The binder covered a largely aromatic sheet surface of cold shock-like protein CspA, together with the lysine-bearing segments around its rim.

Target sequence: MASGIVKWFNDAKGFGFIKPDDGEEELFAHFSAIQMSGFKTLKEGQRVVFEIVQGPKGKQATNIQDANQ

Starting antibody Fv: VH: EVQLVESGGGLVQPGGSLRLSCAASGFIFSLSEMNWVRQAPGKGLEWVGEIRPKEKGGTTHYAESVKGRFTISRDDSKNSLYLQMNSLKTEDTAVYYCARLTPEIVLILLGLSTENPWGQGTTVTVSS VL: DIVMTQTPLSLSVTPGQPASISCKSSQSSNEEYFKLFLNWVLQKPGQSPQRLIYEASNRDSGVPDRFSGSGSGTDFTLKISRVEAEDVGVYYCMQTETPTTFGQGTKLEIK

Co-folded model of the target and the binder:
Amino acid sequence: MASGIVKWFNDAKGFGFIKPDDGEEELFAHFSAIQMSGFKTLKEGQRVVFEIVQGPKGKQATNIQDANQ
Amino acid sequence: EVQLVESGGGLVQPGGSLRLSCAASGFIFSLSEMNWVRQAPGKGLEWVGEIRPKEKGGTTHYAESVKGRFTISRDDSKNSLYLQMNSLKTEDTAVYYCARLTPEIVLILLGLSTENPWGQGTTVTVSS
Amino acid sequence: DIVMTQTPLSLSVTPGQPASISCKSSQSSNEEYFKLFLNWVLQKPGQSPQRLIYEASNRDSGVPDRFSGSGSGTDFTLKISRVEAEDVGVYYCMQTETPTTFGQGTKLEIK
Repeated sequence: MASGIVKWFNDAKGFGFIKPDDGEEELFAHFSAIQMSGFKTLKEGQRVVFEIVQGPKGKQATNIQDANQ
Repeated sequence: EVQLVESGGGLVQPGGSLRLSCAASGFIFSLSEMNWVRQAPGKGLEWVGEIRPKEKGGTTHYAESVKGRFTISRDDSKNSLYLQMNSLKTEDTAVYYCARLTPEIVLILLGLSTENPWGQGTTVTVSS
Repeated sequence: DIVMTQTPLSLSVTPGQPASISCKSSQSSNEEYFKLFLNWVLQKPGQSPQRLIYEASNRDSGVPDRFSGSGSGTDFTLKISRVEAEDVGVYYCMQTETPTTFGQGTKLEIK
């Protein structure tokens, strides 16, 4: 389980990027990978925890949760 | 193969109503933000509105020219997008297209079909 | 709303000569990521629109390499290195952040 900060998230299109605490590369984040009830969205500057997987065009965050539950 | 097929166009008098349908296939419709775009005869392309996935609230957004008269809805079980048009005006005469306008990077990173074709559209004529 | 302004609105080009179309946005929602939403679309006579370029510079599948897109921030350009007869039609720039907006279109004709 990794942690990081949401760098940018476009709510209308449901995607954005996370800057991991212990990595160089930004991680792609899609709303379908967010683990919350209700609206699945992220906010710029939000602290999150997640798993990192390799996607077709780079690393992605999965199982994304708010770190401050 | 991604396909979008519009239907329901026709001739209607000013003040009338019409409901357009868009049948979608070849992609995960329920995760997709969907749009209506129109083109009046001899004019450019004009965005009409959007509807978000139900998991993002299913909210809609409209161009000022159609607010209060047009309603976008979706039925994810039928992979269908709808446009209900009320209080029609002659300036609503156009070819209407449905569209998936998802950025290509999102499709690629999710491993989804990267086609974003435009359908053939359906023609709405509002005339006395 | 982001206003997209195309110039020129009309081009008449001798076959084999280059063409260039400018698209300027009234603002950029994010200097780094706005280009992800910038597309070029061609509508040939009597046809539905078709996407040529996505993310400002990437050619869609099947689009000849004589088409190229470039730009960042608020300034974007579509170039055709050598115009062919099949390239006639109306070219639109389009940004897909909500609300989606189009340029006015540039009509390309063969001289």

All structures and binding effects here were predicted computationally, and experiments might show otherwise. Numbering is sequential along each chain. Binder residues are marked heavy or light, and unmarked residues belong to the target.

## Mutant 1

Heavy G57V + L109Y ranked better than the start and became the working design. The valine rested against Phe39, which glycine had only grazed. The tyrosine kept leucine's contacts with Phe28 and Lys57 and its backbone hydrogen bond to Gln60, and also reached Phe17 and Gly58. Either edit may have helped by covering more aromatic surface.

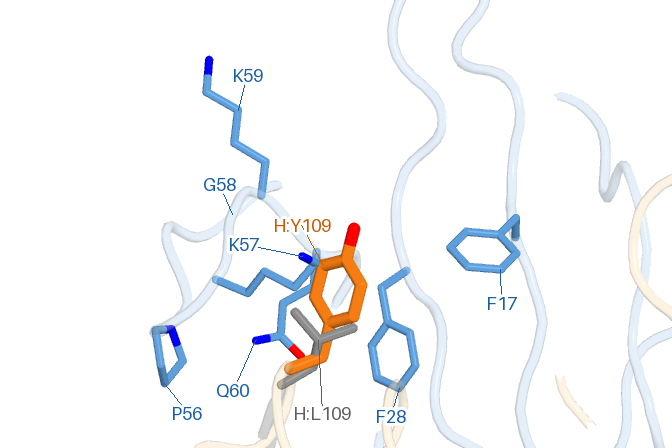
Heavy L109Y is shown near Phe17, Phe28 and Lys57, with the old side chain gray, the new one orange and target residues blue. Here and below, any dashes link polar atoms that lie close in one sampled model; only those that persist from model to model count as bonds in the text.

## Mutant 2

Heavy Y109D + light F37Y ranked far worse than the working design. The aspartate held Phe28 and Gln60 but left Phe17, Lys57 and Gly58. Light Tyr37 hydrogen-bonded to Asn10 while giving up Trp8 and Lys13. A carboxylate on an aromatic patch was probably costly, although the light edit may have contributed.

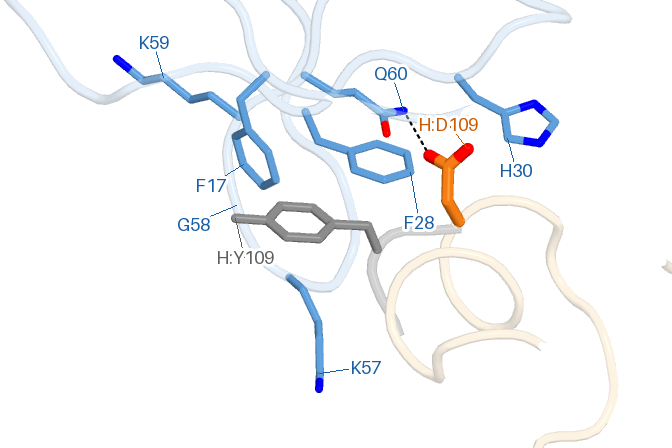
Heavy Y109D is shown with Phe17, Phe28 and Gln60.

## Mutant 3

The ranking also worsened with heavy P103A + light F37M. Both new residues touched Phe15, but alanine lost proline's contact with Lys13, and methionine lost the ring's contacts with Trp8 and Asn10. Thinner packing plausibly explained the decline.

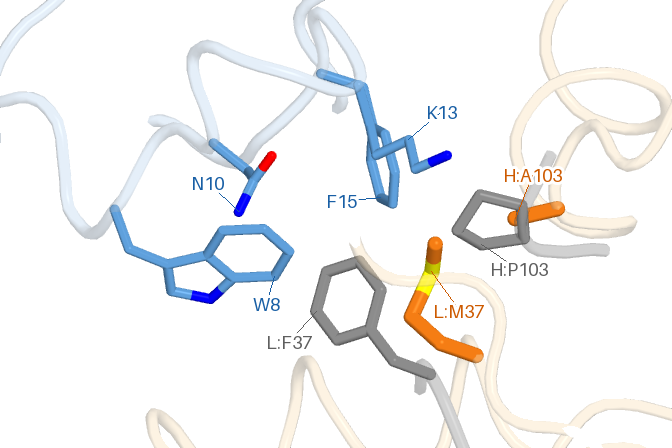
Light F37M and heavy P103A appear beside Trp8, Asn10, Lys13 and Phe15.

## Mutant 4

Heavy P53F + E55S left the ranking about the same, and neither edit was kept. Phenylalanine retained Phe31 and added Lys13 and Gly14, while serine touched Phe31 in place of glutamate's packing and backbone hydrogen bond with Lys40. Gains and losses may have cancelled.

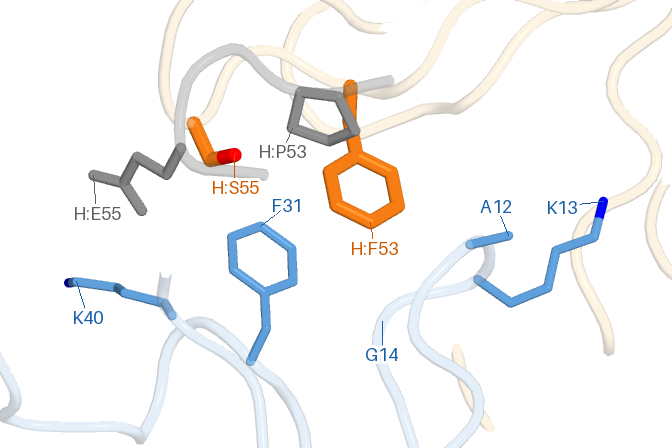
Heavy P53F + E55S is shown with Lys13, Phe31 and Lys40.

## Mutant 5

Heavy P53A + I108M ranked roughly level with the working design and was set aside. Alanine fell away from Phe31, and methionine lay against Lys57 as isoleucine had. The proline's contact therefore seemed dispensable.

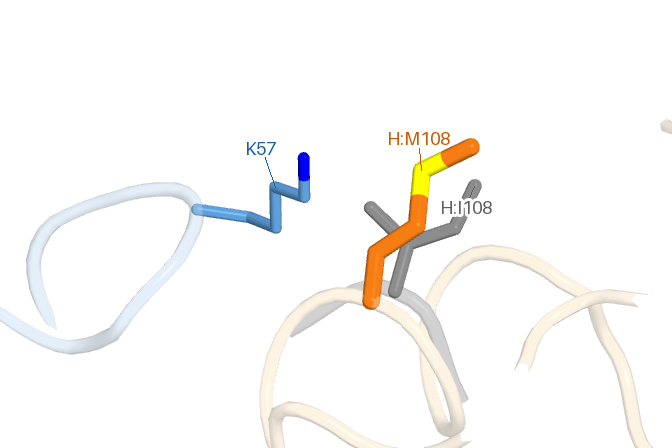
Heavy I108M appears beside Lys57.

## Mutant 6

With heavy E33I + light L36W, the design ranked worse. Isoleucine still touched Lys13 but could not replace glutamate's salt bridge, and tryptophan lost leucine's hold on Trp8 and Phe15. Either loss could have mattered, even though heavy Glu50 now paired with Lys13.

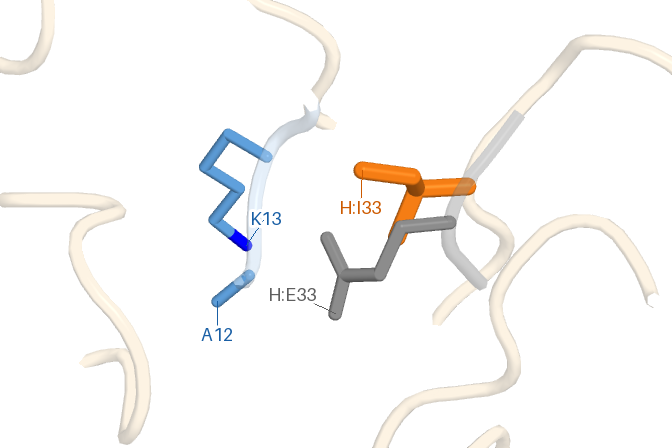
Heavy E33I is shown with Ala12 and Lys13.

## Mutant 7

Light E32R + L36F made little difference to the ranking and was not retained. The charge reversal swapped a salt bridge with Lys7 for one with Glu26, previously a like-charged neighbour. Phenylalanine kept Phe15 and exchanged Trp8 for Phe17. Both looked like even trades.

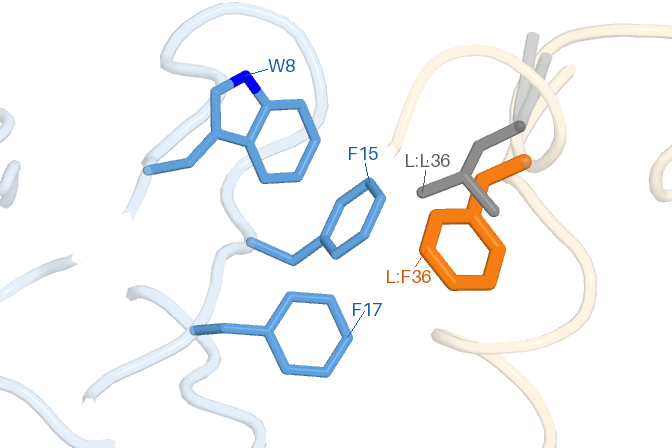
Light L36F appears with Trp8, Phe15 and Phe17.

## Mutant 8

Light E32T + T98R also ranked about the same, leaving the working design in place. Threonine gave up the Lys7 salt bridge, and arginine settled against Ala12. The bridge may have been worth little because nearby Glu26 repelled the original glutamate.

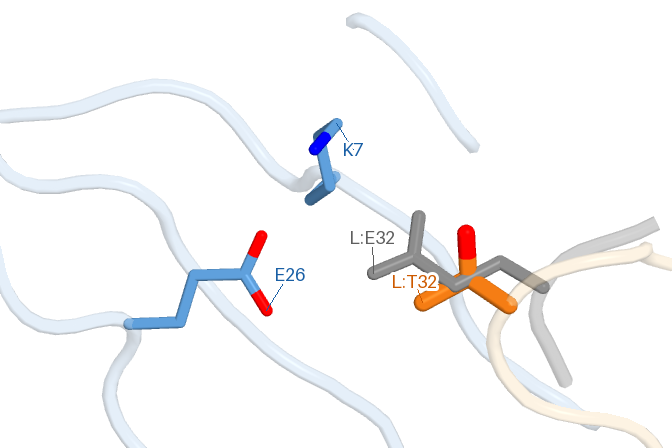
Light E32T is shown with Lys7 and Glu26.

## Mutant 9

The ranking held steady for heavy E55D + light T96I, which was not adopted. The shorter aspartate only brushed Lys40, losing the backbone hydrogen bond there. Light Ile96 kept its bond to Lys13, presumably because that bond used the binder's main chain.

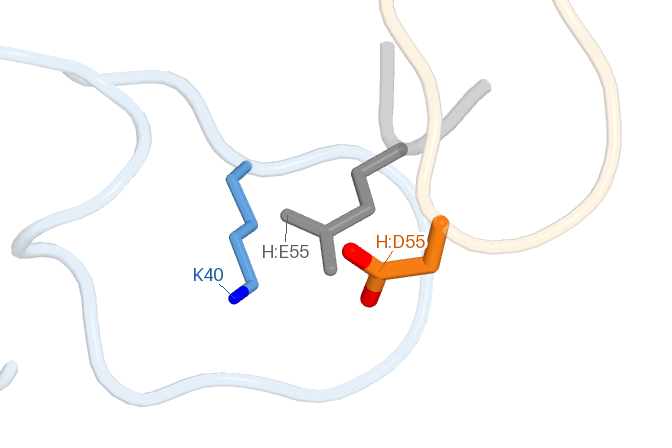
Heavy E55D appears near Lys40, with the old binder laid onto the new pose.

## Mutant 10

Heavy E55T + Y109D ranked worse. Threonine touched Phe31 instead of Lys40, and aspartate again abandoned Phe17, Lys57 and Gly58. This repeat decline pointed to the loss of the tyrosine, though neither mutant isolated it.

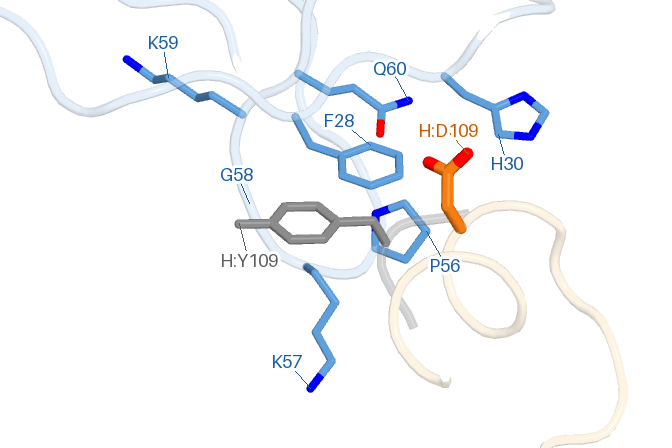
Heavy Y109D is shown with Phe28, Lys57 and Gln60.

## Mutant 11

Heavy V106I + light F37L ranked better, and both edits joined the working design. Isoleucine kept Phe15 and Phe28 and extended to Lys13. The leucine retained only Lys13 from the ring's partners, while heavy Ile105 gained Phe17. Fuller aliphatic packing by the heavy loop may have helped, but the contacts offered no clear benefit from the light edit.

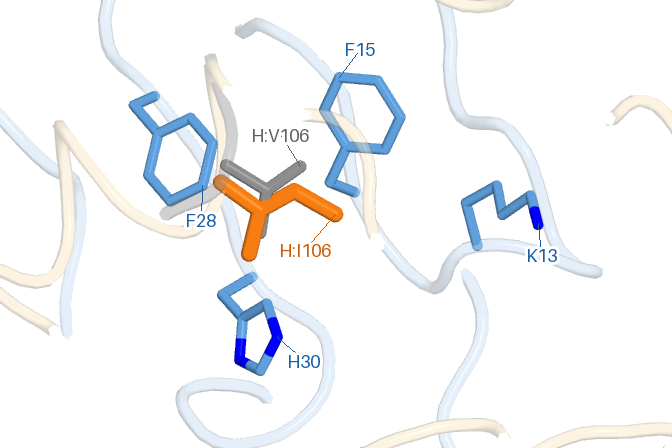
Heavy V106I appears among Lys13, Phe15, Phe28 and His30.

## Mutant 12

Against the updated working design, heavy R52S + Y109A ranked worse. Serine lost arginine's contact with Ala12. Alanine touched only Phe28, shedding tyrosine's wider packing and its backbone bond to Gln60. Both truncations probably left target surface uncovered.

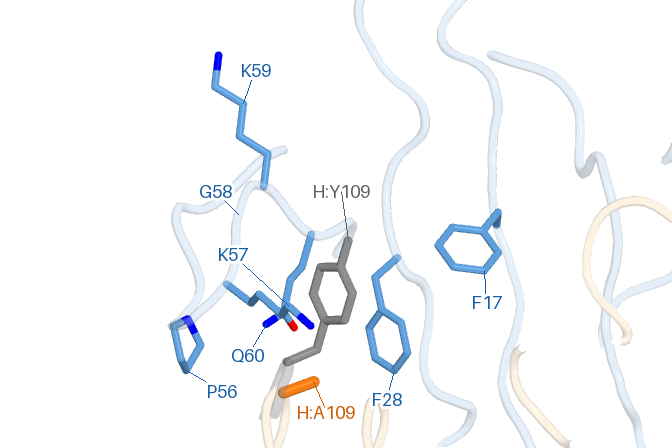
Heavy Y109A is shown with Phe17, Phe28, Lys57 and Gln60.

## Mutant 13

A far worse ranking followed heavy E55R + I106N, and the binder shifted on the target. Arginine lay against Phe31 and Phe39 rather than Lys40. Asparagine hydrogen-bonded to the Lys13 backbone and touched Phe15 and His30, but lost Phe28. A polar amide among aromatic rings and a positive charge near Lys40 were both plausible penalties.

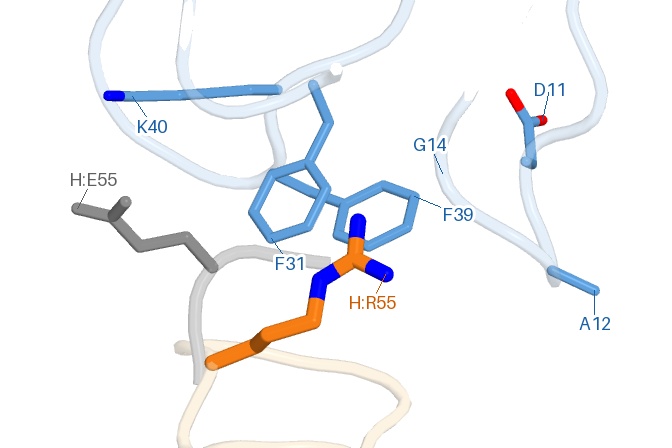
Heavy E55R appears with Phe31, Phe39 and Lys40.

## Mutant 14

Heavy I105F + light Y33N likewise ranked far worse. Phenylalanine kept Phe15 but traded Phe17 for Phe28 and Lys57. Asparagine preserved packing with Trp8 and Asn10 and hydrogen-bonded to the latter. Elsewhere, heavy Glu55 released Lys40. These changes did not readily explain so large a drop.

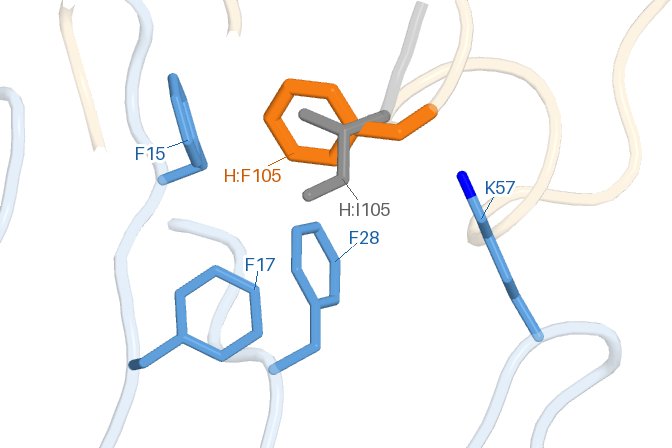
Heavy I105F is shown with Phe15, Phe17, Phe28 and Lys57.

## Mutant 15

Heavy E55N + light E97L ranked worse and altered the pose. Asparagine lost Lys40 and found no lasting partner. Leucine replaced glutamate's hydrogen bond to Asn10 with packing against Trp8 and Asn10. Since earlier mutants had tolerated losing the Lys40 bond, the light edit or the shift may have mattered more.

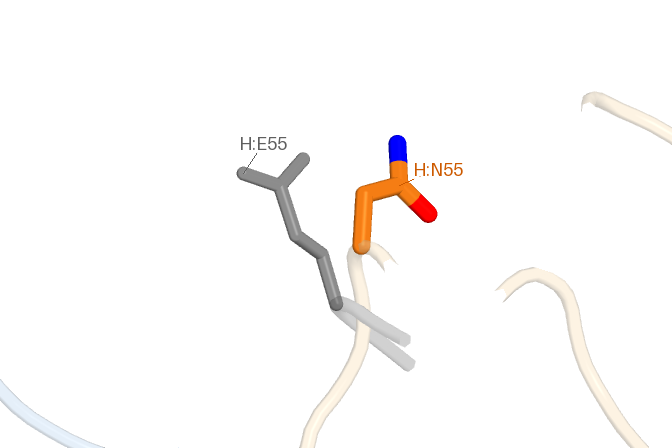
Heavy E55N is shown with the old binder laid onto the new pose and no target residue close enough to draw.

## Mutant 16

Heavy K56D + I108E ranked better and was carried forward. Aspartate left Lys13 and Gly14, kept Phe31, reached Phe39 and hydrogen-bonded to the Lys40 backbone, while heavy Glu55 lost Lys40. Heavy Glu108 added a salt bridge to the existing packing against Lys57. Both edits probably suited the lysine-rich rim, although their shares could not be separated.

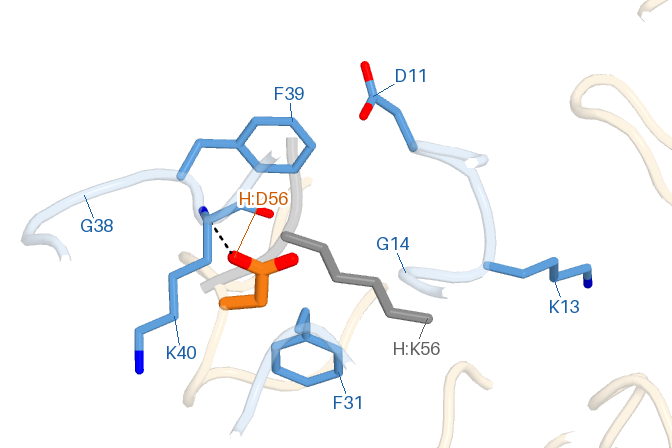
Heavy K56D appears with Lys13, Phe31, Phe39 and Lys40.

## What the predictions favored

Mutant 16 was the best design overall and ranked far better than the start, with a confidently predicted interface. It carried heavy K56D + G57V + V106I + I108E + L109Y and light F37L.

Final design: VH: EVQLVESGGGLVQPGGSLRLSCAASGFIFSLSEMNWVRQAPGKGLEWVGEIRPKEDVGTTHYAESVKGRFTISRDDSKNSLYLQMNSLKTEDTAVYYCARLTPEIILEYLGLSTENPWGQGTTVTVSS VL: DIVMTQTPLSLSVTPGQPASISCKSSQSSNEEYFKLLLNWVLQKPGQSPQRLIYEASNRDSGVPDRFSGSGSGTDFTLKISRVEAEDVGVYYCMQTETPTTFGQGTKLEIK

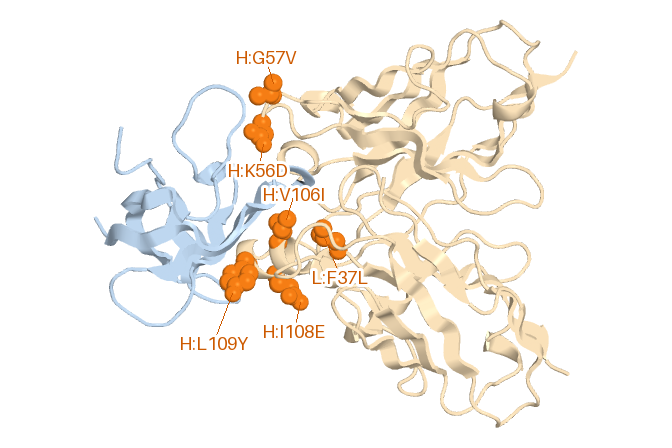
The final complex is shown with the target pale blue, the binder pale orange and the side chains that differ from the start as orange spheres.

The predictions favored a hydrophobic centre with acidic edges, though all the evidence came from paired edits. Aliphatic heavy Ile105 and Ile106 and aromatic heavy Tyr109 covered the patch formed by Phe15, Phe17 and Phe28. Heavy Val57 covered Phe39, while light Tyr33, Leu36 and Leu37 lay over the target's Trp8 and Phe15. Around them, heavy Glu33 paired with Lys13, heavy Glu108 with Lys57, heavy Asp56 with the Lys40 backbone and light Glu97 with Asn10.

Heavy position 53 and light position 32 appeared tolerant. The predictions disfavored mutants with small or acidic residues at heavy 109, a polar residue at heavy 106, or hydrophobic replacements for heavy Glu33 or light Glu97. They also disfavored a ring at heavy 105 combined with loss of the ring at light 33.